Researcher: The target is a putative PilT domain protein from Candidatus Nitrososphaera gargensis: MTGNKIVIDASVIAKWYNNEALTDKALLVLQSFINGRIHLCAPEHLLYEVGNSIWKNKALSTADCMQAMNDLMEMDIEFTRLDPAMASKAMKLARDLSISYYDALYIQLSIDRHMTLLSADVKLISKARGNSNAMHLKDCQEQ

The starting binder is a nanobody, numbered sequentially: QVQLQESGGGLVQPGGSLRLSCAASGTSGRPLVMGWYRQAPGKERELVASINILGVKSYAESVEGRFTISRDNVKNTLYLQMNSLKPEDTAMYYCRDLLRKSWGQGTQVTVSS

Predicted starting complex, target first:
């Protein structure tokens, strides 16, 4: 994923702060982002999902968790505020695909902006394929 | 803000080893993700290795197996152990706090006979 904007979800970003499967691949995505090779977009609710994931991480001190949220807010991730048109379309998508409204917002954003959705959530990727381009984190290559 | 100071560079023969250090200071919070970059003359800076606060590491293919990144979270110090050095490893090496986009001033590594 080089030179393009992509939609990213919390399953990828949370790995930046964790020791779990595919964290090494998530760190490569981070490198590409901070080097300007890719640009990251997300629905604004990403912040709440990552915040809750960081809060649950017992390996991090309270100070580390506070710093992680500050750092995330200072990054150049393009957050999309929910507007009426997107809200309506995402609701239809959520009902059509039998997924949560939160998950539908990621897919809907990727559709509306013609962007690839990058996620480590196999179920979300599966549901997105047929509506938009979607890539699992395991399939990312350093560029 | 955070201040990053690299050290440990120098002149070494091919096949030799060097250990780079990067001291992080001037901040109350620990850098959560750190990395080493290098820039050879006339080239763009490239990633060499990164490590997160929990010790998960990632390496560029060109250095995997030869370089080892590590960190001391108590001293807020980042290390790069470079073994089996080659002339193409000649570059200015930079430490970076990846999430806050901070750079150090760099330390020169020259691999030459």
């Amino acid at each position: 994923m080089t030179g393009n904007k992509i939609v990213i979800d919390a399953s990828v970003i949370a790995k930046w702060y964790n020791n779990e499967a595919l964290t090494d691949k998530a760190l490569l995505v981070l490198q590409s982002f901070i080097n300007g090779r890719i640009h990251l977009c997300a629905p604004e609710h990403l912040l709440y999902e990552v915040g809750n994931s960081i809060w649950k991480n017992k390996a991090l001190s309270t100070a580390d968790c506070m710093q992680a949220m500050n750092d995330l807010m200072e990054m150049d991730i393009e957050f999309t505020r929910l507007d009426p048109a997107m809200a309506s379309k995402a609701m239809k998508l959520a009902r059509d695909l039998s997924i949560s409204y939160y998950d539908a917002l990621y897919i809907q954003l990727s559709i509306d902006r013609h962007m690839t959705l990058l996620s480590a959530d196999v179920k979300l990727i599966s549901k997105a394929r047929g509506n938009s381009n979607a890539m699992h984190l395991k399939d990312c290559q350093e560029q | 803000q955070v201040q990053l100071q690299e050290s440990g560079g120098g002149l070494v023969q091919p096949g030799g080893s060097l250990r780079l250090s990067c001291a992080a200071s001037g901040t109350s919070g620990r850098p959560l993700v750190m990395g080493w970059y290098r820039q050879a003359p006339g080239k763009e800076r490239e990633l060499v290795a990164s490590i997160n606060i929990l010790g998960v590491k990632s390496y560029a293919e060109s250095v995997e197996g030869r370089f080892t990144i590590s960190r001391d979270n108590v001293k807020n110090t980042l290390y790069l152990q470079m073994n089996s050095l080659k002339p193409e490893d000649t570059a200015m090496y930079y430490c970076r706090d990846l999430l806050r986009k901070s750079w150090g001033q760099g330390t020169q590594v020259t691999v030459s006979s």

Where does it sit?

Modeller: On a mostly helical surface. CDR1 reaches target Y17, L27, L30 and D64, CDR2 lies against the N18–N19 loop, and CDR3 covers I34, D71 and M75. All structures and effects here are computed and may not reflect real binding. Each mutant is compared with the parent, the best design so far.

Researcher: Give me a call on V33→N, S50→Y and L98→M together: keep, cut, or indifferent?

Modeller: Cut; predicted binding worsens. In the parent, V33 and L98 cover a hydrophobic patch of target L27, L30 and I34, while S50 grazes L27. The mutant has no reliable pose. Polar asparagine may suit that patch poorly, but the substitutions cannot be judged separately.

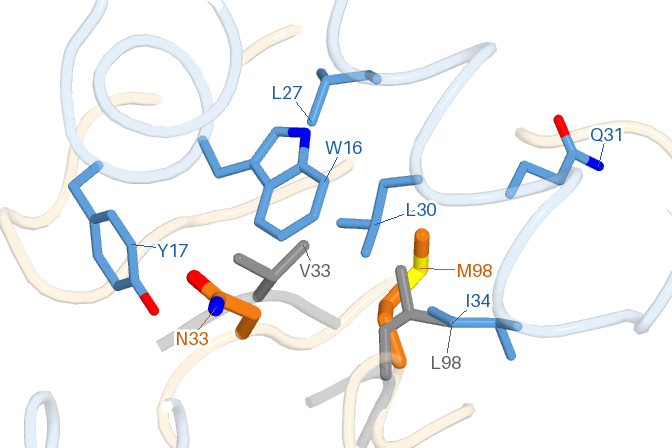
L98→M and V33→N near target L27, L30 and I34, with old side chains gray, new ones orange and target residues blue. In every panel, a dashed line is a polar contact in that particular model; the description keeps to bonds found in a majority of the models.

Researcher: What would you expect S58→W to do to binding?

Modeller: Probably nothing. In CDR2, serine touches target L27, whereas tryptophan rests on L28 instead. Trading one leucine for its neighbour brings no clear gain.

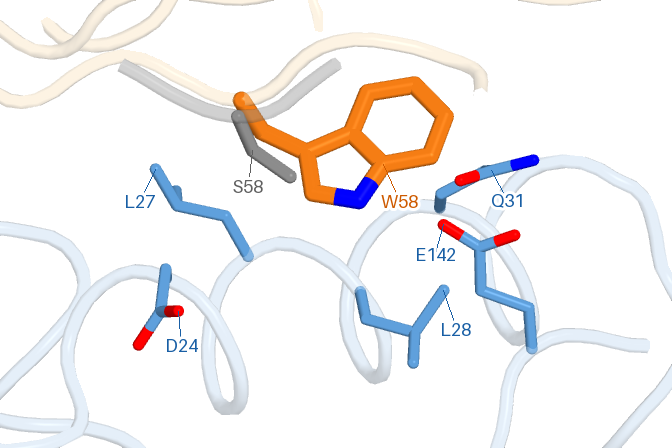
S58→W beside target L27 and L28.

Researcher: Is L99→Y deleterious?

Modeller: Yes, it is predicted to be. This CDR3 leucine sits against target Y17, L30, D71 and M75. Tyrosine keeps those and adds W16, but binder L32 loses target D64 and binder R100 loses target D71. The large ring may disturb its neighbours.

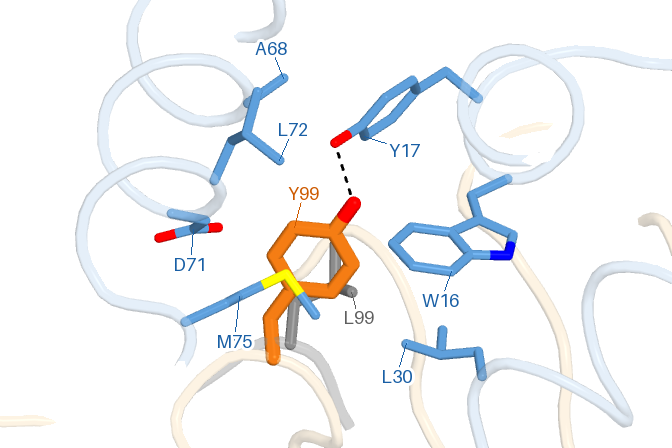
L99→Y among target W16, Y17, L30, D71 and M75.

Researcher: Which way does binding move with R30→E, V33→T and R96→G?

Modeller: Sharply downward in the prediction, with no dependable pose. R30 forms a salt bridge with target D64, which glutamate would likely repel. Threonine brings polarity to target L27 and L30, and glycine removes the side chain that meets I34 and hydrogen-bonds to N35. Any of these could contribute.

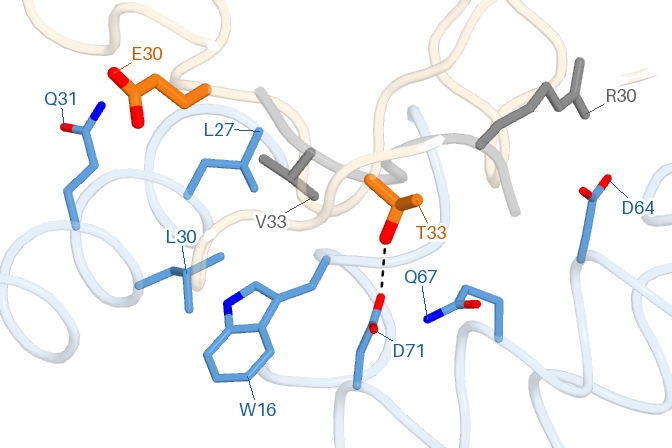
V33→T and R30→E with target L27, L30 and D64.

Researcher: Your call on S58→L?

Modeller: Keep; predicted binding improves greatly, and this becomes the parent. Serine meets only target L27, while leucine lies against both L27 and L28. Since tryptophan reaches only L28 and gains nothing, the benefit seems to come from a nonpolar shape that spans the pair.

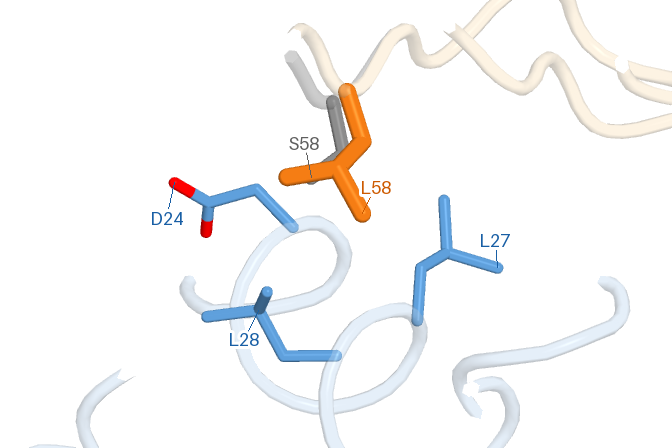
S58→L beside target D24, L27 and L28.

Researcher: What do you expect from L32→K?

Modeller: Probably much weaker binding. This CDR1 leucine nestles among target Y17, D64, Q67 and A68, and with lysine no trustworthy pose emerges. Despite the nearby aspartate, partly burying a charge here is presumably costly.

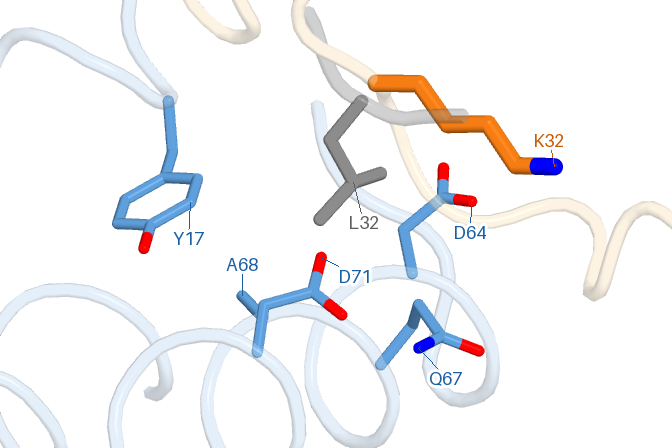
L32→K, laid onto the parent's pose, near target Y17, D64, Q67 and A68.

Researcher: Are G29→F, I53→V and L54→I deleterious together?

Modeller: Yes, severely so in the model. G29's backbone hydrogen bond to target Q67 goes, and phenylalanine finds no stable partner. V53 settles on target L60, which I53 only brushes, but I54 loses A59 and L60, keeping N18 and N19. Binder R100 also leaves target D71. No single cause is isolated.

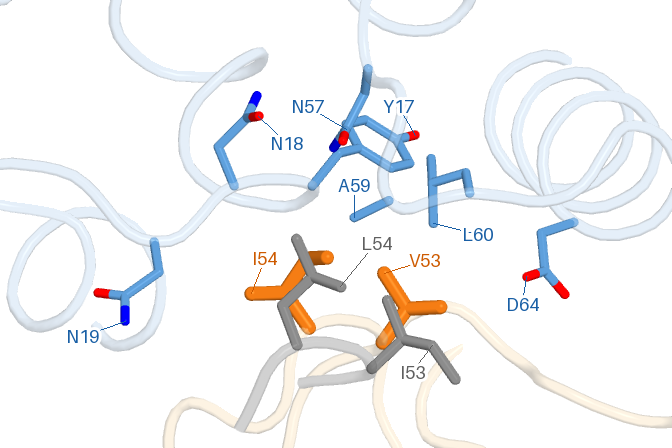
L54→I and I53→V near target N18, N19, A59 and L60.

Researcher: For G29→Y, which direction?

Modeller: Downward; modelled binding deteriorates. Tyrosine lies on target A63 and Q67 but gives up the backbone hydrogen bond. Binder L32 loses target D64 and Q67, and binder L54 loses L60. In this parent, new contacts from binder R30 and I53 apparently fail to compensate.

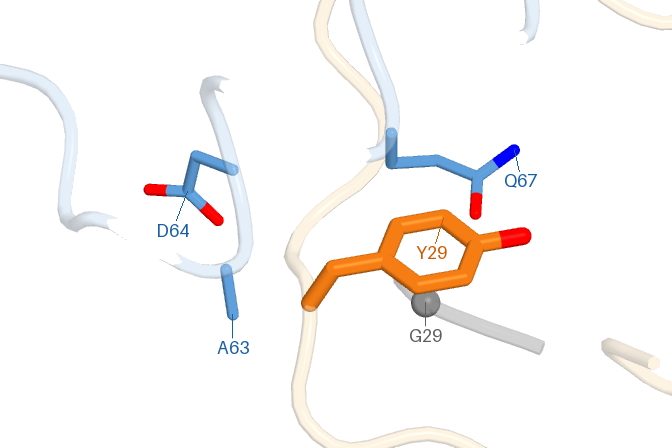
G29→Y beside target A63, D64 and Q67.

Researcher: Keep, cut, or indifferent on L32→F?

Modeller: Cut; predicted binding falls steeply. Phenylalanine retains target Y17, D64 and A68 and exchanges Q67 for L60. Despite some gains nearby, hydrogen bonds from binder G29 to target Q67 and binder N52 to target W16 disappear. With lysine also faring badly, both size and nonpolar character seem to matter.

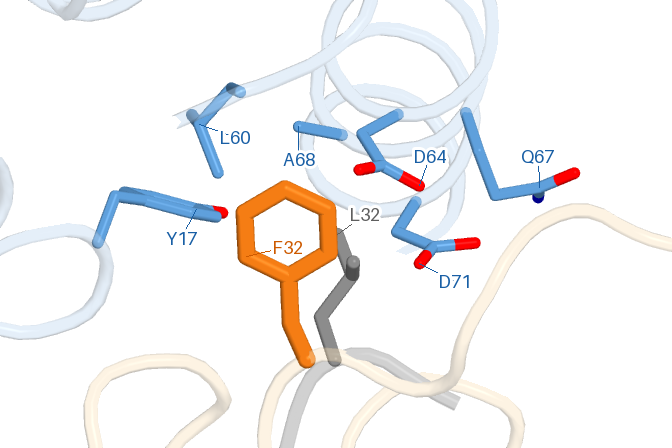
L32→F among target Y17, L60, D64, Q67 and A68.

Researcher: What should L99→H do?

Modeller: Probably nothing to binding. Histidine keeps leucine's partners, adds target W16 and hydrogen-bonds to Y17. It is smaller than tyrosine and spares the neighbouring contacts, though its new bond may only repay the cost of burying a polar ring.

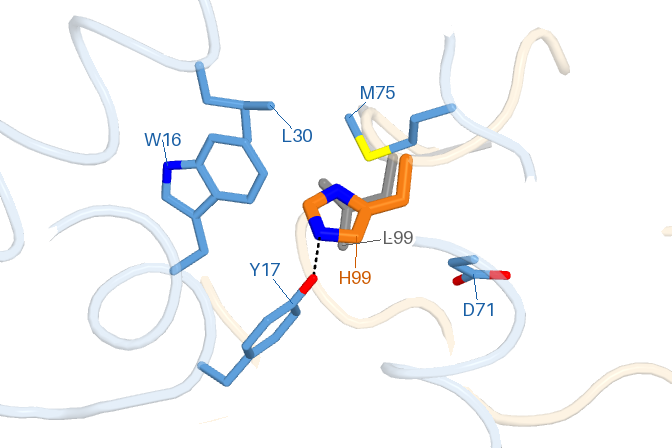
L99→H among target W16, Y17, L30, D71 and M75.

Researcher: Is L54→I deleterious by itself?

Modeller: Yes, according to the prediction. Isoleucine again holds target N18 and N19 but loses A59 and L60. Binder L32 also slips from target D64 and Q67, and binder L99 from Y17. Branching close to the backbone may fit this CDR2 position poorly.

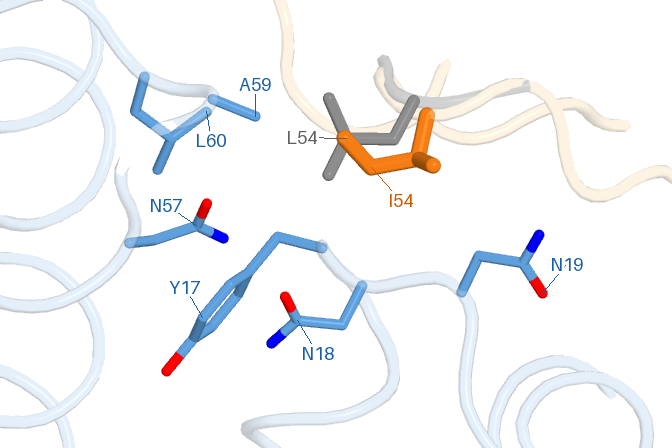
L54→I near target N18, N19, A59 and L60.

Researcher: Which direction for S50→W, N52→V and R100→Y?

Modeller: Far downward for predicted binding, and the pose becomes uncertain. Valine cannot make N52's hydrogen bonds to the target backbone at W16 and N18. Tyrosine removes the positive charge beside target D71, and tryptophan adds bulk where serine has no lasting contact. Their shares are unknown.

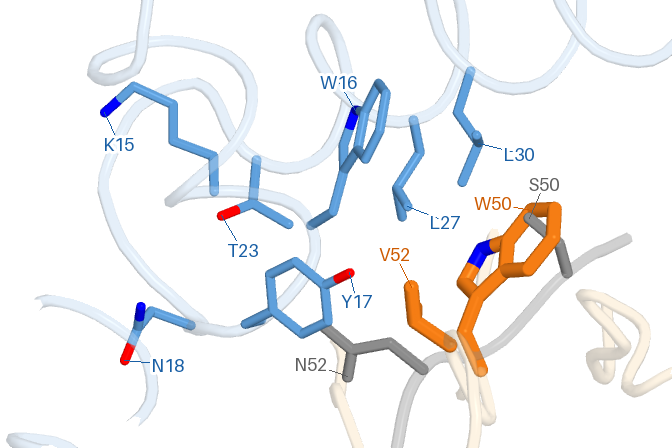
N52→V and S50→W near target W16, N18 and L27.

Researcher: Give me a call on R30→K.

Modeller: Cut; computed binding worsens. Lysine preserves the salt bridge to target D64 and adds a backbone hydrogen bond to it. However, binder L32 loses target D64 and Q67, and binder L54 loses L60. Keeping the charge evidently does not guarantee the surrounding fit.

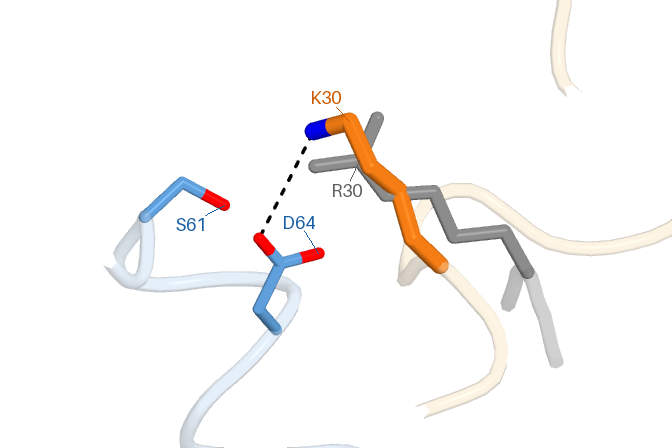
R30→K beside target S61 and D64.

Researcher: What would G29→N, N52→E and R100→S do?

Modeller: Probably weaken binding greatly; no convincing pose remains. The parent uses these positions to reach target Q67, the W16 and N18 backbone, and D71. Glutamate cannot donate hydrogen bonds as asparagine does, a plausible liability, although the other substitutions may matter too.

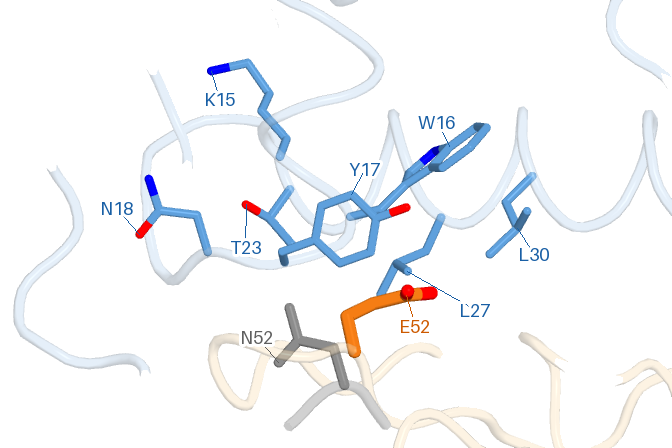
N52→E, laid onto the parent's pose, near target K15, W16 and N18.

Researcher: Is the combination G29→Y, R30→N and L54→A deleterious?

Modeller: No, it is predicted to be advantageous, and all three pass into the new parent. Y29 trades the backbone bond for packing on target A63 and Q67. N30 replaces the D64 salt bridge with a backbone hydrogen bond, and A54 keeps only target N18 and N19. Binder L32 leaves target D64, Q67 and A68 and gains W16, while binder N52 gains L27 and I53 gains Y17. Because G29→Y alone is unfavorable, the smaller side chains may let the loops resettle, but no substitution can take sole credit.

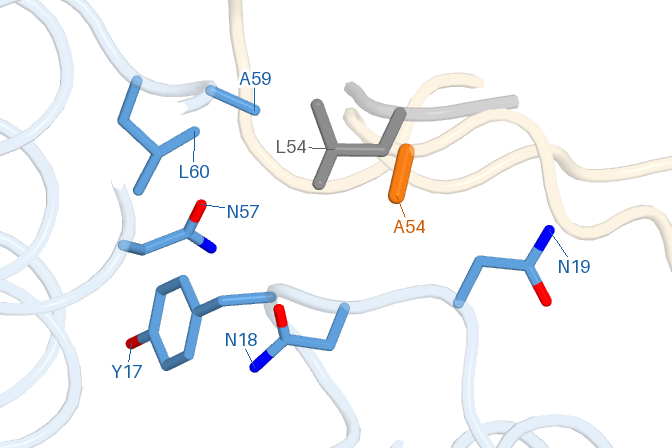
L54→A near target N18, N19, A59 and L60.

Researcher: For V56→A, which direction?

Modeller: No predicted change, so the parent stands. This CDR2 valine touches target N19, T23 and L27. Alanine gives up L27 at no apparent cost, suggesting that contact contributes little.

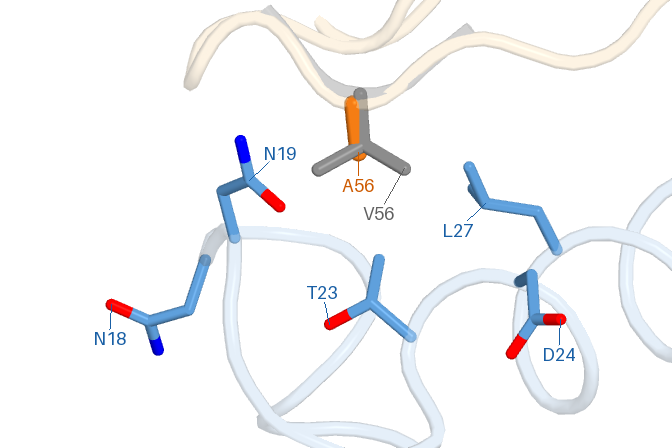
V56→A beside target N19, T23 and L27.

Researcher: Keep, cut, or indifferent on V56→G?

Modeller: Keep; predicted binding improves. Glycine only skims valine's partners, but binder N52 gains a hydrogen bond to the target K15 backbone and packs against W16, and binder V33 picks up L30. The contacts just gained by binder L32, N52 and I53 go. Since alanine is neutral, glycine's flexibility or complete lack of a side chain may let CDR2 seat better.

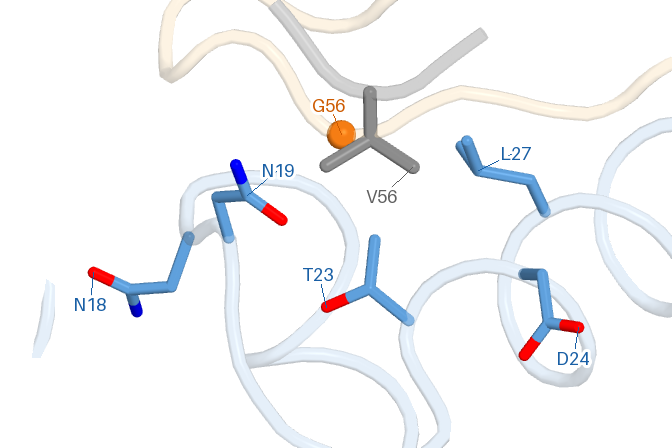
V56→G beside target N19, T23 and L27.

Researcher: Which design comes out best overall?

Modeller: That mutant, carrying G29→Y, R30→N, L54→A, V56→G and S58→L. It has a confidently modelled interface and far better predicted binding than the start: QVQLQESGGGLVQPGGSLRLSCAASGTSYNPLVMGWYRQAPGKERELVASINIAGGKLYAESVEGRFTISRDNVKNTLYLQMNSLKPEDTAMYYCRDLLRKSWGQGTQVTVSS

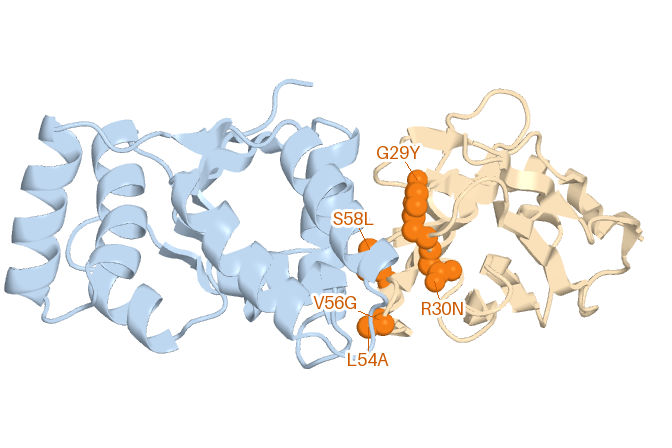
The final complex, with target pale blue, binder pale orange and side chains that differ from the start as orange spheres.

Researcher: So what does this target want?

Modeller: The predictions favor nonpolar side chains of the right size on its helices. Binder L58 across target L27 and L28 is the clearest gain, and L32 against target Y17 tolerates neither replacement tried. Binder V33 covers target L27 and L30, L98 covers I34, and L99 meets I34, D71 and M75.

Polar contacts accompany this packing. Binder N52 bonds to the target backbone at K15, W16 and N18, and R100 forms salt bridges with target D71 and E74, though neither position is tested alone. Beside the N18–N19 loop, the models favor glycine at binder 56, and alanine at 54 as a package with Y29 and N30, which meet target A63, Q67 and D64.

They disfavor lysine or phenylalanine at binder 32, tyrosine at 99, isoleucine at 54, lysine at 30 and tyrosine at 29 on its own. Extra contacts from one side chain often fail to help when its neighbours lose theirs.